Substitutions in a nanobody designed against a TusA family sulfurtransferase

Target, a TusA family sulfurtransferase: MTSSSPSSSPPTSSSPGDELDIRGEVCPFTFVRTKLALESLPMGSVLRVITDHEPASRNIPRSATEWGQEVVAVAPLSPGIWAIDLRKRVR

Starting nanobody: QVQLVESGGGLVQAGDSLTLSCAASGRTIGNFYMGWFRQHPGKEREFVASISGDLGLQYYADSVKGRFTISRDDVKNMVYLQMNSLKPEDTAVYYCAAIEQPVRIRPPEAYDYWGQGTQVTVSS

Predicted complex (target, then binder):
């Protein structure tokens, strides 16, 4: 069929492209694992990080922002478990 | 190791529903991330749906969102894909896949264990 239509932009990117479950990890390994995972993804991808380490729910978003990545969302999933959605904006 | 066997494929008409099953053996799948992929003729495998381990978080490709539902029964060591409102473009071989700790859930390369596939054909 026709159209080389370039509709490559994801319209509602609250759906992550990948997930990293790091429950049981503590800082700084939480961010180390997050950084490695996000670096392996294509630009614009959303990584959902699952953690049960409460400080990581603050530290990962802060470190990601300082790194130049986008924090899409931080939300509790259940008591003691958080989801952190990060979009890759820099290498 | 883990063996995965899909079943439930077949020939159906557009608008029909179909339930695929994936039976796992060798190990329990309670901690595994389970996924469904499909391969259209002449194409690479593409992501359909996944369900995380104990949290039960579900992810869907945009093309199937609202029509397909993934679920798991860890007691029976089974994963299911309920496919509603089937379209001819859903025609593909459907594969069940598993991995314990993915870095990424959408690329097929992220998964360690694969079933043999089950054919779904949707005629108009």
């Amino acid at each position: 069929m026709t159209s080389s239509s370039p509709s490559s932009s994801p319209p509602t990117s609250s759906s992550p492209g990948d997930e990293l479950d790091i429950r049981g990890e503590v800082c700084p390994f939480t961010f180390v694992r997050t950084k490695l995972a996000l670096e392996s993804l294509p630009m614009g991808s959303v990584l959902r990080v699952i953690t049960d380490h409460e400080p990581a729910s603050r530290n990962i978003p802060r470190s990601a922002t300082e790194w130049g990545q986008e924090v899409v969302a931080v939300a509790p999933l259940s008591p003691g478990i958080w989801a952190i959605d990060l979009r890759k904006r820099v290498r | 190791q883990v063996q995965l066997v899909e079943s439930g494929g077949g020939l159906v008409q557009a608008g029909d529903s179909l339930t695929l099953s994936c039976a796992a053996s060798g190990r329990t799948i309670g901690n595994f991330y389970m996924g469904w992929f499909r391969q259209h003729p002449g194409k690479e495998r593409e992501f359909v749906a996944s369900i995380s381990g104990d949290l039960g978080l579900q992810y869907y490709a945009d093309s199937v969102k609202g029509r397909f539902t993934i679920s798991r029964d860890d007691v029976k060591n089974m994963v299911y894909l309920q496919m509603n409102s089937l379209k001819p473009e859903d025609t593909a071989v459907y594969y069940c896949a598993a991995i314990e700790q993915p870095v990424r859930i959408r690329p097929p390369e992220a998964y360690d264990y694969w079933g043999q596939g089950t054919q779904v054909t949707v005629s108009s």

The modelled site comprised target strand residues D18 to D21, R48, I50, L77 and I81, helix residues A37 and S40, and loop residues S15 to G17, R23 and L41. Every structure and every verdict on binding here came from computation, not experiment. Numbering runs sequentially along each chain rather than following an antibody scheme. All substitutions were in the nanobody's binding loops (CDRs), and each trial was compared with its parent, the best design so far.

Trial 1 combined S52R and L55K in CDR2 with R104H and R106S in CDR3, and was disfavored by the calculation. Positive charge moved between loops, but neither parent nor variant had a reliable placement, so contacts offered no explanation.

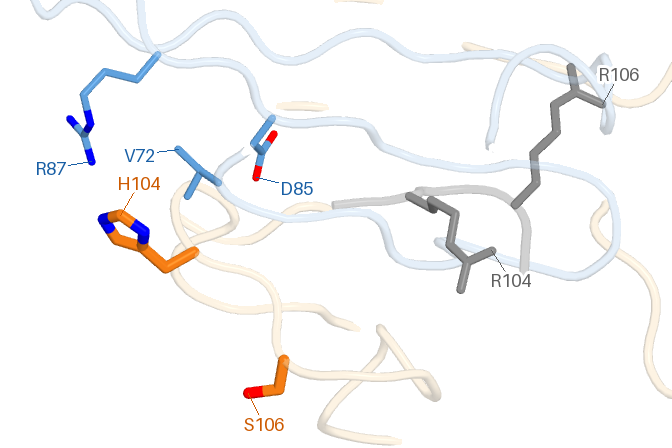
R104H and R106S, overlaid near target V72, D85 and R87, with old side chains gray, new ones orange and target residues blue. The close-ups each come from a single predicted structure, whose polar contacts are dashed; the text follows the consensus of the predictions, so the two can differ.

Trial 2, comprising S52Y, Y59T, P102M and R104W, was also disfavored. These CDR2 and CDR3 changes added hydrophobic bulk, yet the nanobody's position remained uncertain.

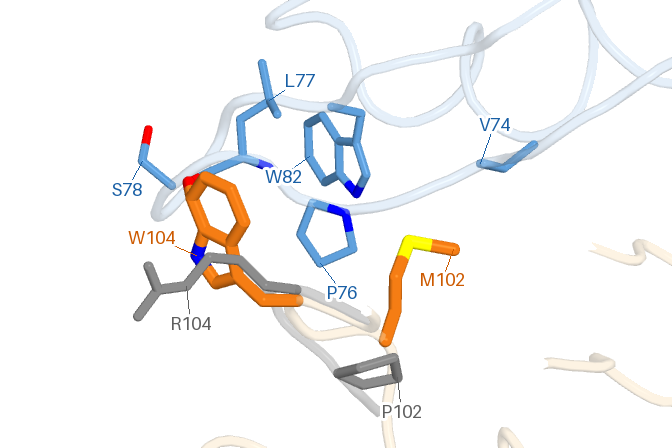
R104W and P102M, overlaid near target V74, P76, L77 and W82.

In trial 3, F32Y and Y33R in CDR1 and G53K in CDR2 were favored, giving a new parent. A well-defined complex emerged, with binder R33 forming a salt bridge to target E19, a charge pairing unavailable to tyrosine. Binder Y32 and K53 made no consistent contact, so arginine was the likeliest contributor, though it was not tested alone.

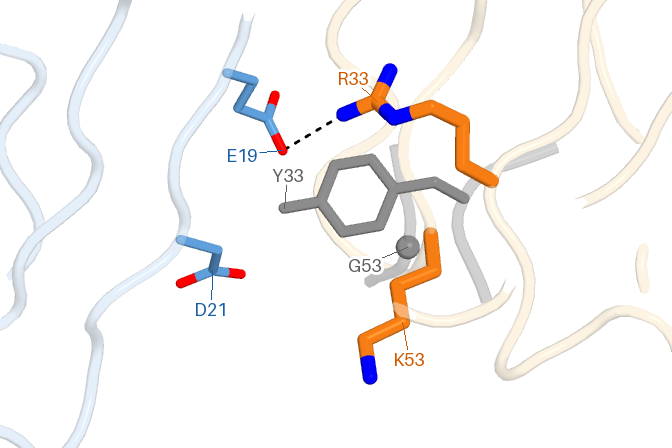
Y33R and G53K with target E19 and D21.

Trial 4 made S52P, L55D and Y59R in CDR2, which the calculation strongly disfavored. In the parent, S52 grazed target E19, L55 lay against target R23, and Y59 rested on target P16 and E19, hydrogen bonding to the latter. The variant had no dependable placement, perhaps because charges replaced two packing side chains while proline constrained the backbone.

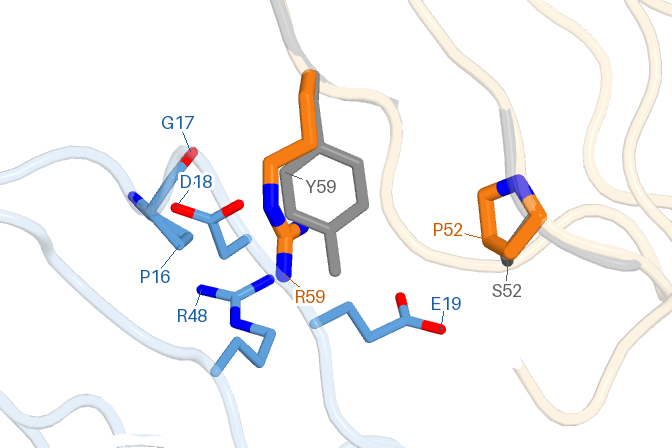
Y59R and S52P, overlaid near target P16 to E19 and R48.

R33S, S52T and I105T, one in each CDR, made up trial 5 and were strongly disfavored. The complex became uncertain. Serine could not preserve the salt bridge to target E19, and threonine offered less nonpolar surface than binder I105, which had covered target G17 and D18. Either loss could have mattered, as could the change at 52.

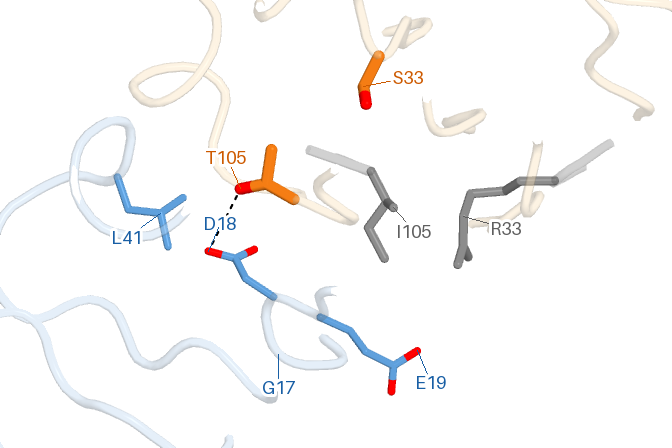
I105T and R33S with target G17, D18, E19 and L41.

The calculation also strongly disfavored trial 6, with S52T, D54Y and Y59W in CDR2. Binder D54 had formed a salt bridge with target R23, which tyrosine could not reproduce, and tryptophan lacked the hydroxyl of binder Y59. Disturbing both polar contacts may explain why no clear arrangement remained.

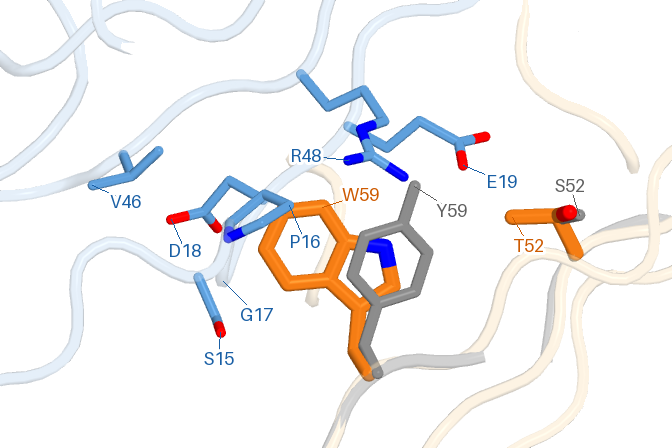
Y59W and S52T, overlaid near target S15 to E19 and R48.

Trial 7 joined L57S in CDR2 to E100R and V103I in CDR3 and was strongly disfavored. Binder L57 had leaned on target I50 and L77, and binder V103 on target A37, while binder E100 had no regular partner. The variant could not be placed reliably, possibly owing to lost hydrophobic packing or the charge reversal.

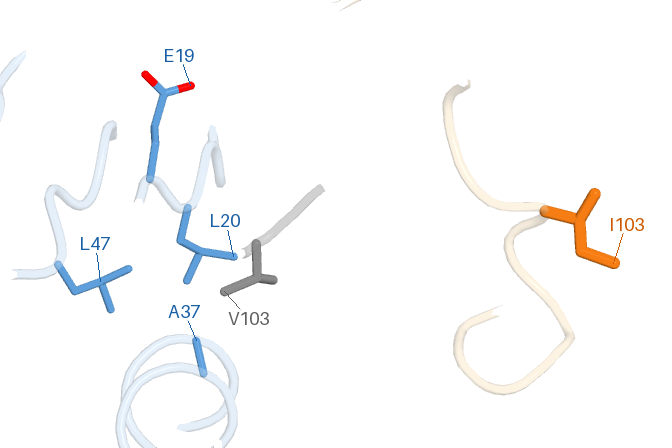
V103I, overlaid near target E19, L20, A37 and L47.

Trial 8 introduced S52N in CDR2 with I99V and Q101N in CDR3; all were carried forward after the calculation favored the set. Where serine had only brushed target E19, the longer asparagine hydrogen bonded to it, and binder L55 gained packing against target I50. Positions 99 and 101 lacked persistent contacts before and after, making the new bond a plausible but unisolated cause.

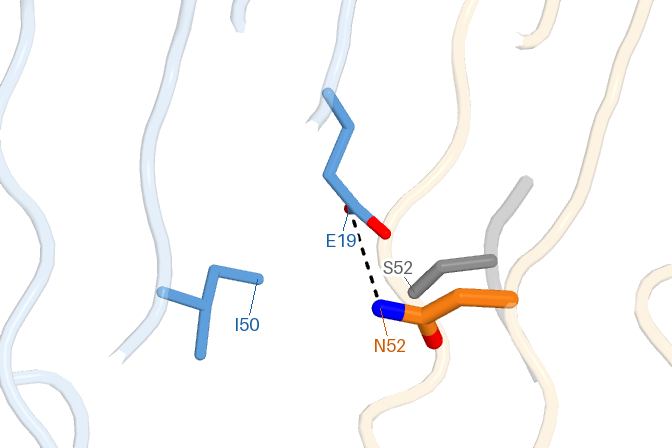
S52N with target E19 and I50.

Y32F, D54S and R106T, spanning the three CDRs, were disfavored in trial 9. Position 32 still had no lasting contact. Serine removed a like-charge encounter with target D21 but reduced the salt bridge with target R23 to a hydrogen bond. Binder R106 had lain along target G17 and D18, bonding to the G17 backbone, whereas threonine met target P16. The nanobody shifted, and a new contact between its L55 and target I81 apparently did not compensate.

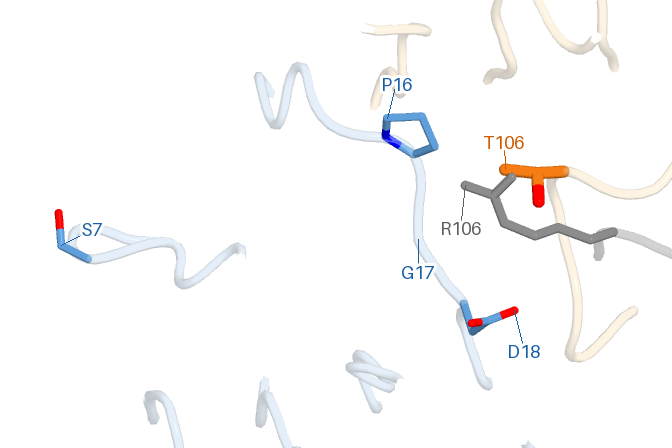
R106T with target S7, P16, G17 and D18.

Trial 10 made the single CDR3 substitution A110E, which was strongly favored and entered the parent. Neither alanine nor glutamate consistently touched the target, although binder Y59 gained packing on target G17. The contacts did not explain so large a gain; an indirect effect on loop conformation was possible.

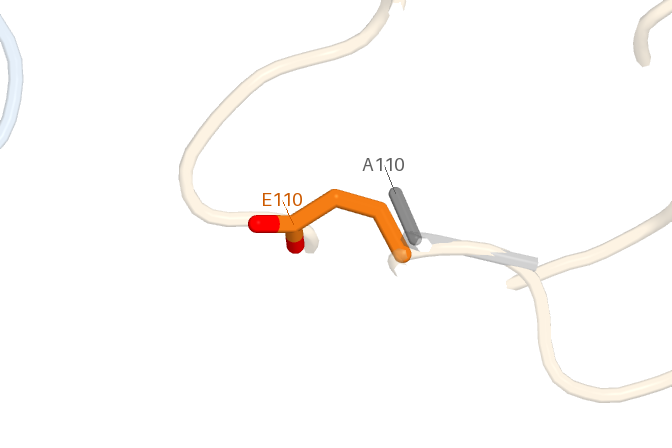
A110E, with no target residue near enough to draw.

V103T, alone in trial 11, was strongly disfavored. This CDR3 valine had sat against target helix residue A37. Threonine has a similar shape but exchanges a methyl for a hydroxyl, and the loss of a defined complex suggested that this parent relied on the nonpolar contact.

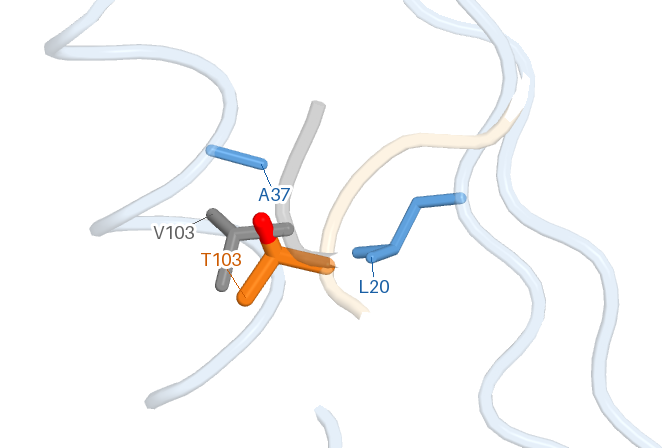
V103T with target L20 and A37.

In trial 12, the calculation strongly disfavored I105K in CDR3. Isoleucine had packed against target D18 and E19, with a backbone hydrogen bond to D18. Lysine might seem suited to these acids, yet no reliable placement survived, suggesting that branched, nonpolar shape mattered more here than complementary charge.

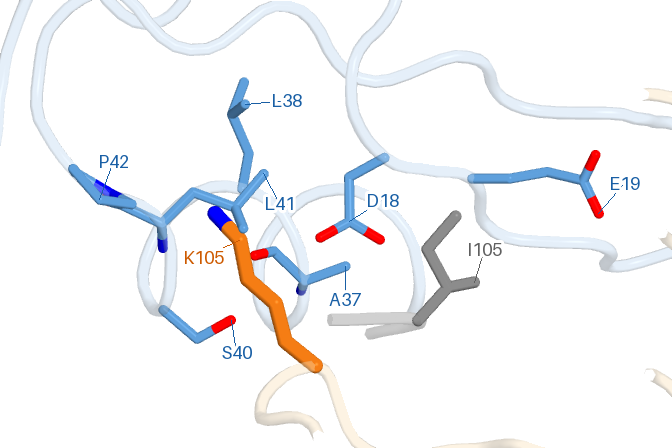
I105K, overlaid near target D18, E19, A37 and L41.

Trial 13 combined Q58T in CDR2 with V103T, R104K and P107A in CDR3, and was favored, becoming the parent. Binder T103 lightly touched target D18 to L20 and A37. Binder R104 had packed against target S40 and L41 and bonded to the S40 backbone; lysine merely skimmed these and target D18. Positions 58 and 107 still lacked regular partners. Binder R106 lost its packing on target G17, but binder N101 gained a hydrogen bond to the target D21 backbone. The accompanying substitutions may have resettled CDR3 to accommodate a threonine that was costly alone.

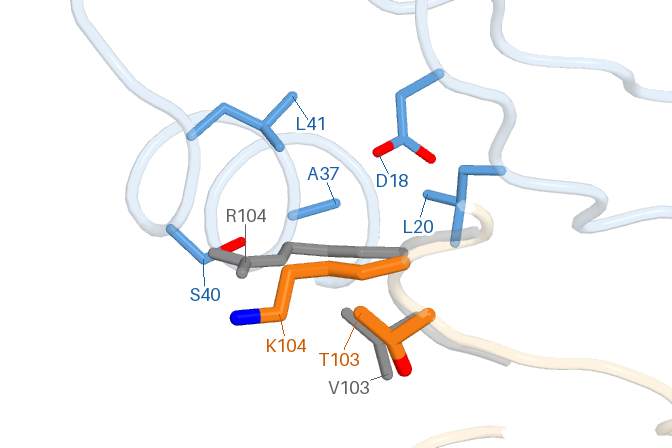
R104K and V103T with target D18, L20, A37, S40 and L41.

Trial 14 rewrote consecutive CDR3 residues with N101H, P102N, T103K and K104N, and was strongly disfavored. Contacts at 102 to 104 stayed faint, but histidine lost the bond to target D21, and binder Y59 no longer rested on target G17. These losses, or the removal of proline's rigidity, could have been responsible.

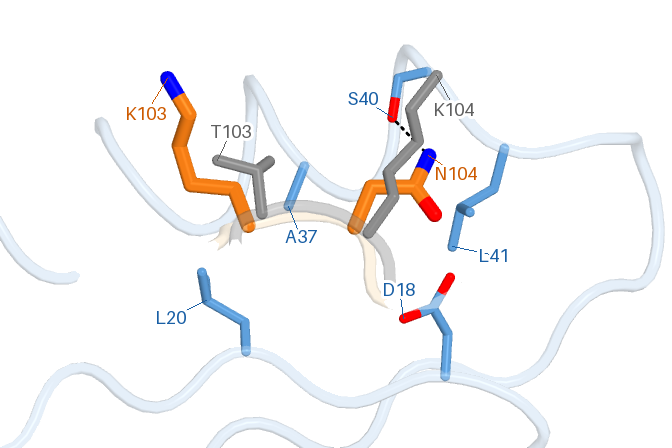
T103K and K104N with target D18, L20, A37, S40 and L41.

The calculation disfavored L57S, T103I and K104R in trial 15. Binder S57 exchanged leucine's glancing contacts for a hydrogen bond to target E19, while binder I103 and R104 packed against target A37 and S40, respectively. Binder N52 gained a bond to target D21, but binder N101 lost its bond to that residue's backbone, which may have outweighed the additions.

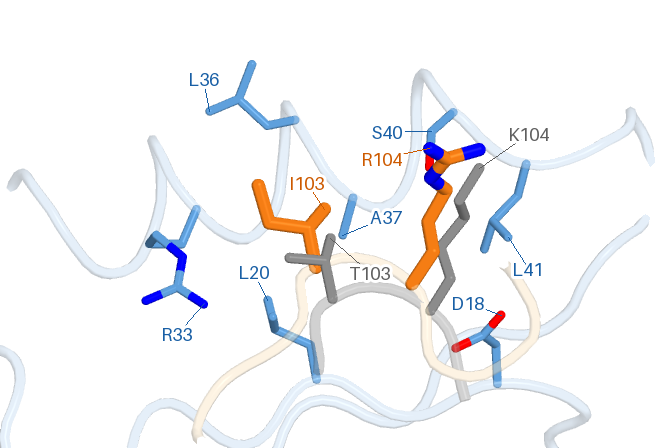
T103I and K104R with target L20, L36, A37, S40 and L41.

Trial 16, with N52D and L55T in CDR2 and R106N in CDR3, was strongly disfavored. No trustworthy complex remained. Aspartate replaced a hydrogen bond donor to target E19 with a potentially repulsive charge, threonine offered less surface than leucine for target R23 and I50, and asparagine lacked arginine's reach toward target G17 and D18. Their effects could not be separated.

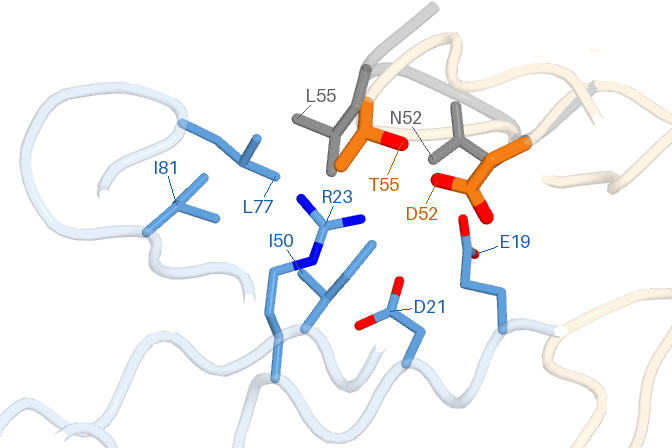
L55T and N52D, overlaid near target E19, D21, R23 and I50.

The best design came from trial 13 and was strongly favored over the start. It carried F32Y, Y33R, S52N, G53K, Q58T, I99V, Q101N, V103T, R104K, P107A and A110E.

Final nanobody: QVQLVESGGGLVQAGDSLTLSCAASGRTIGNYRMGWFRQHPGKEREFVASINKDLGLTYYADSVKGRFTISRDDVKNMVYLQMNSLKPEDTAVYYCAAVENPTKIRAPEEYDYWGQGTQVTVSS

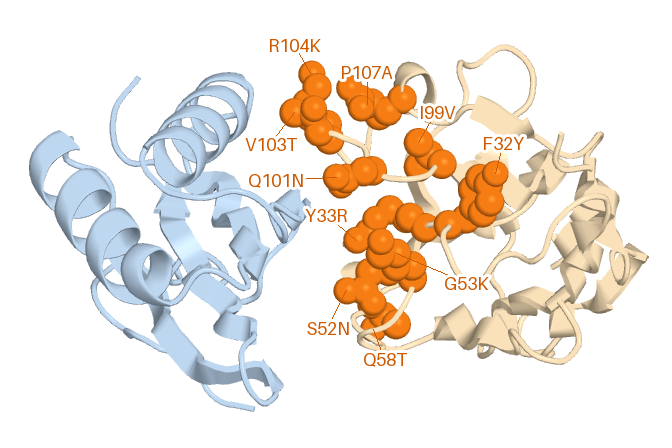
The final complex, with target pale blue, binder pale orange and side chains differing from the start as orange spheres.

The predictions favored a binder that surrounded target E19 with a positive charge at 33, a neutral amide at 52 and tyrosine at 59. They favored an acid at 54 for target R23 and leucine at 55 against target R23 and I50, while tolerating binder K53 near that arginine. In CDR3, the preferred design used a short amide at 101 for the target D21 backbone, isoleucine at 105 against target D18 and E19, and arginine at 106 for the target G17 backbone. Glutamate at 110 was favored without steady contact.

The clearest substitutions to avoid were I105K and V103T on its own. Combinations that removed either salt bridge, replaced binder L55 or Y59, or lost the bond from binder N101 were also disfavored, and closer packing on the target helix did not by itself ensure better predicted binding.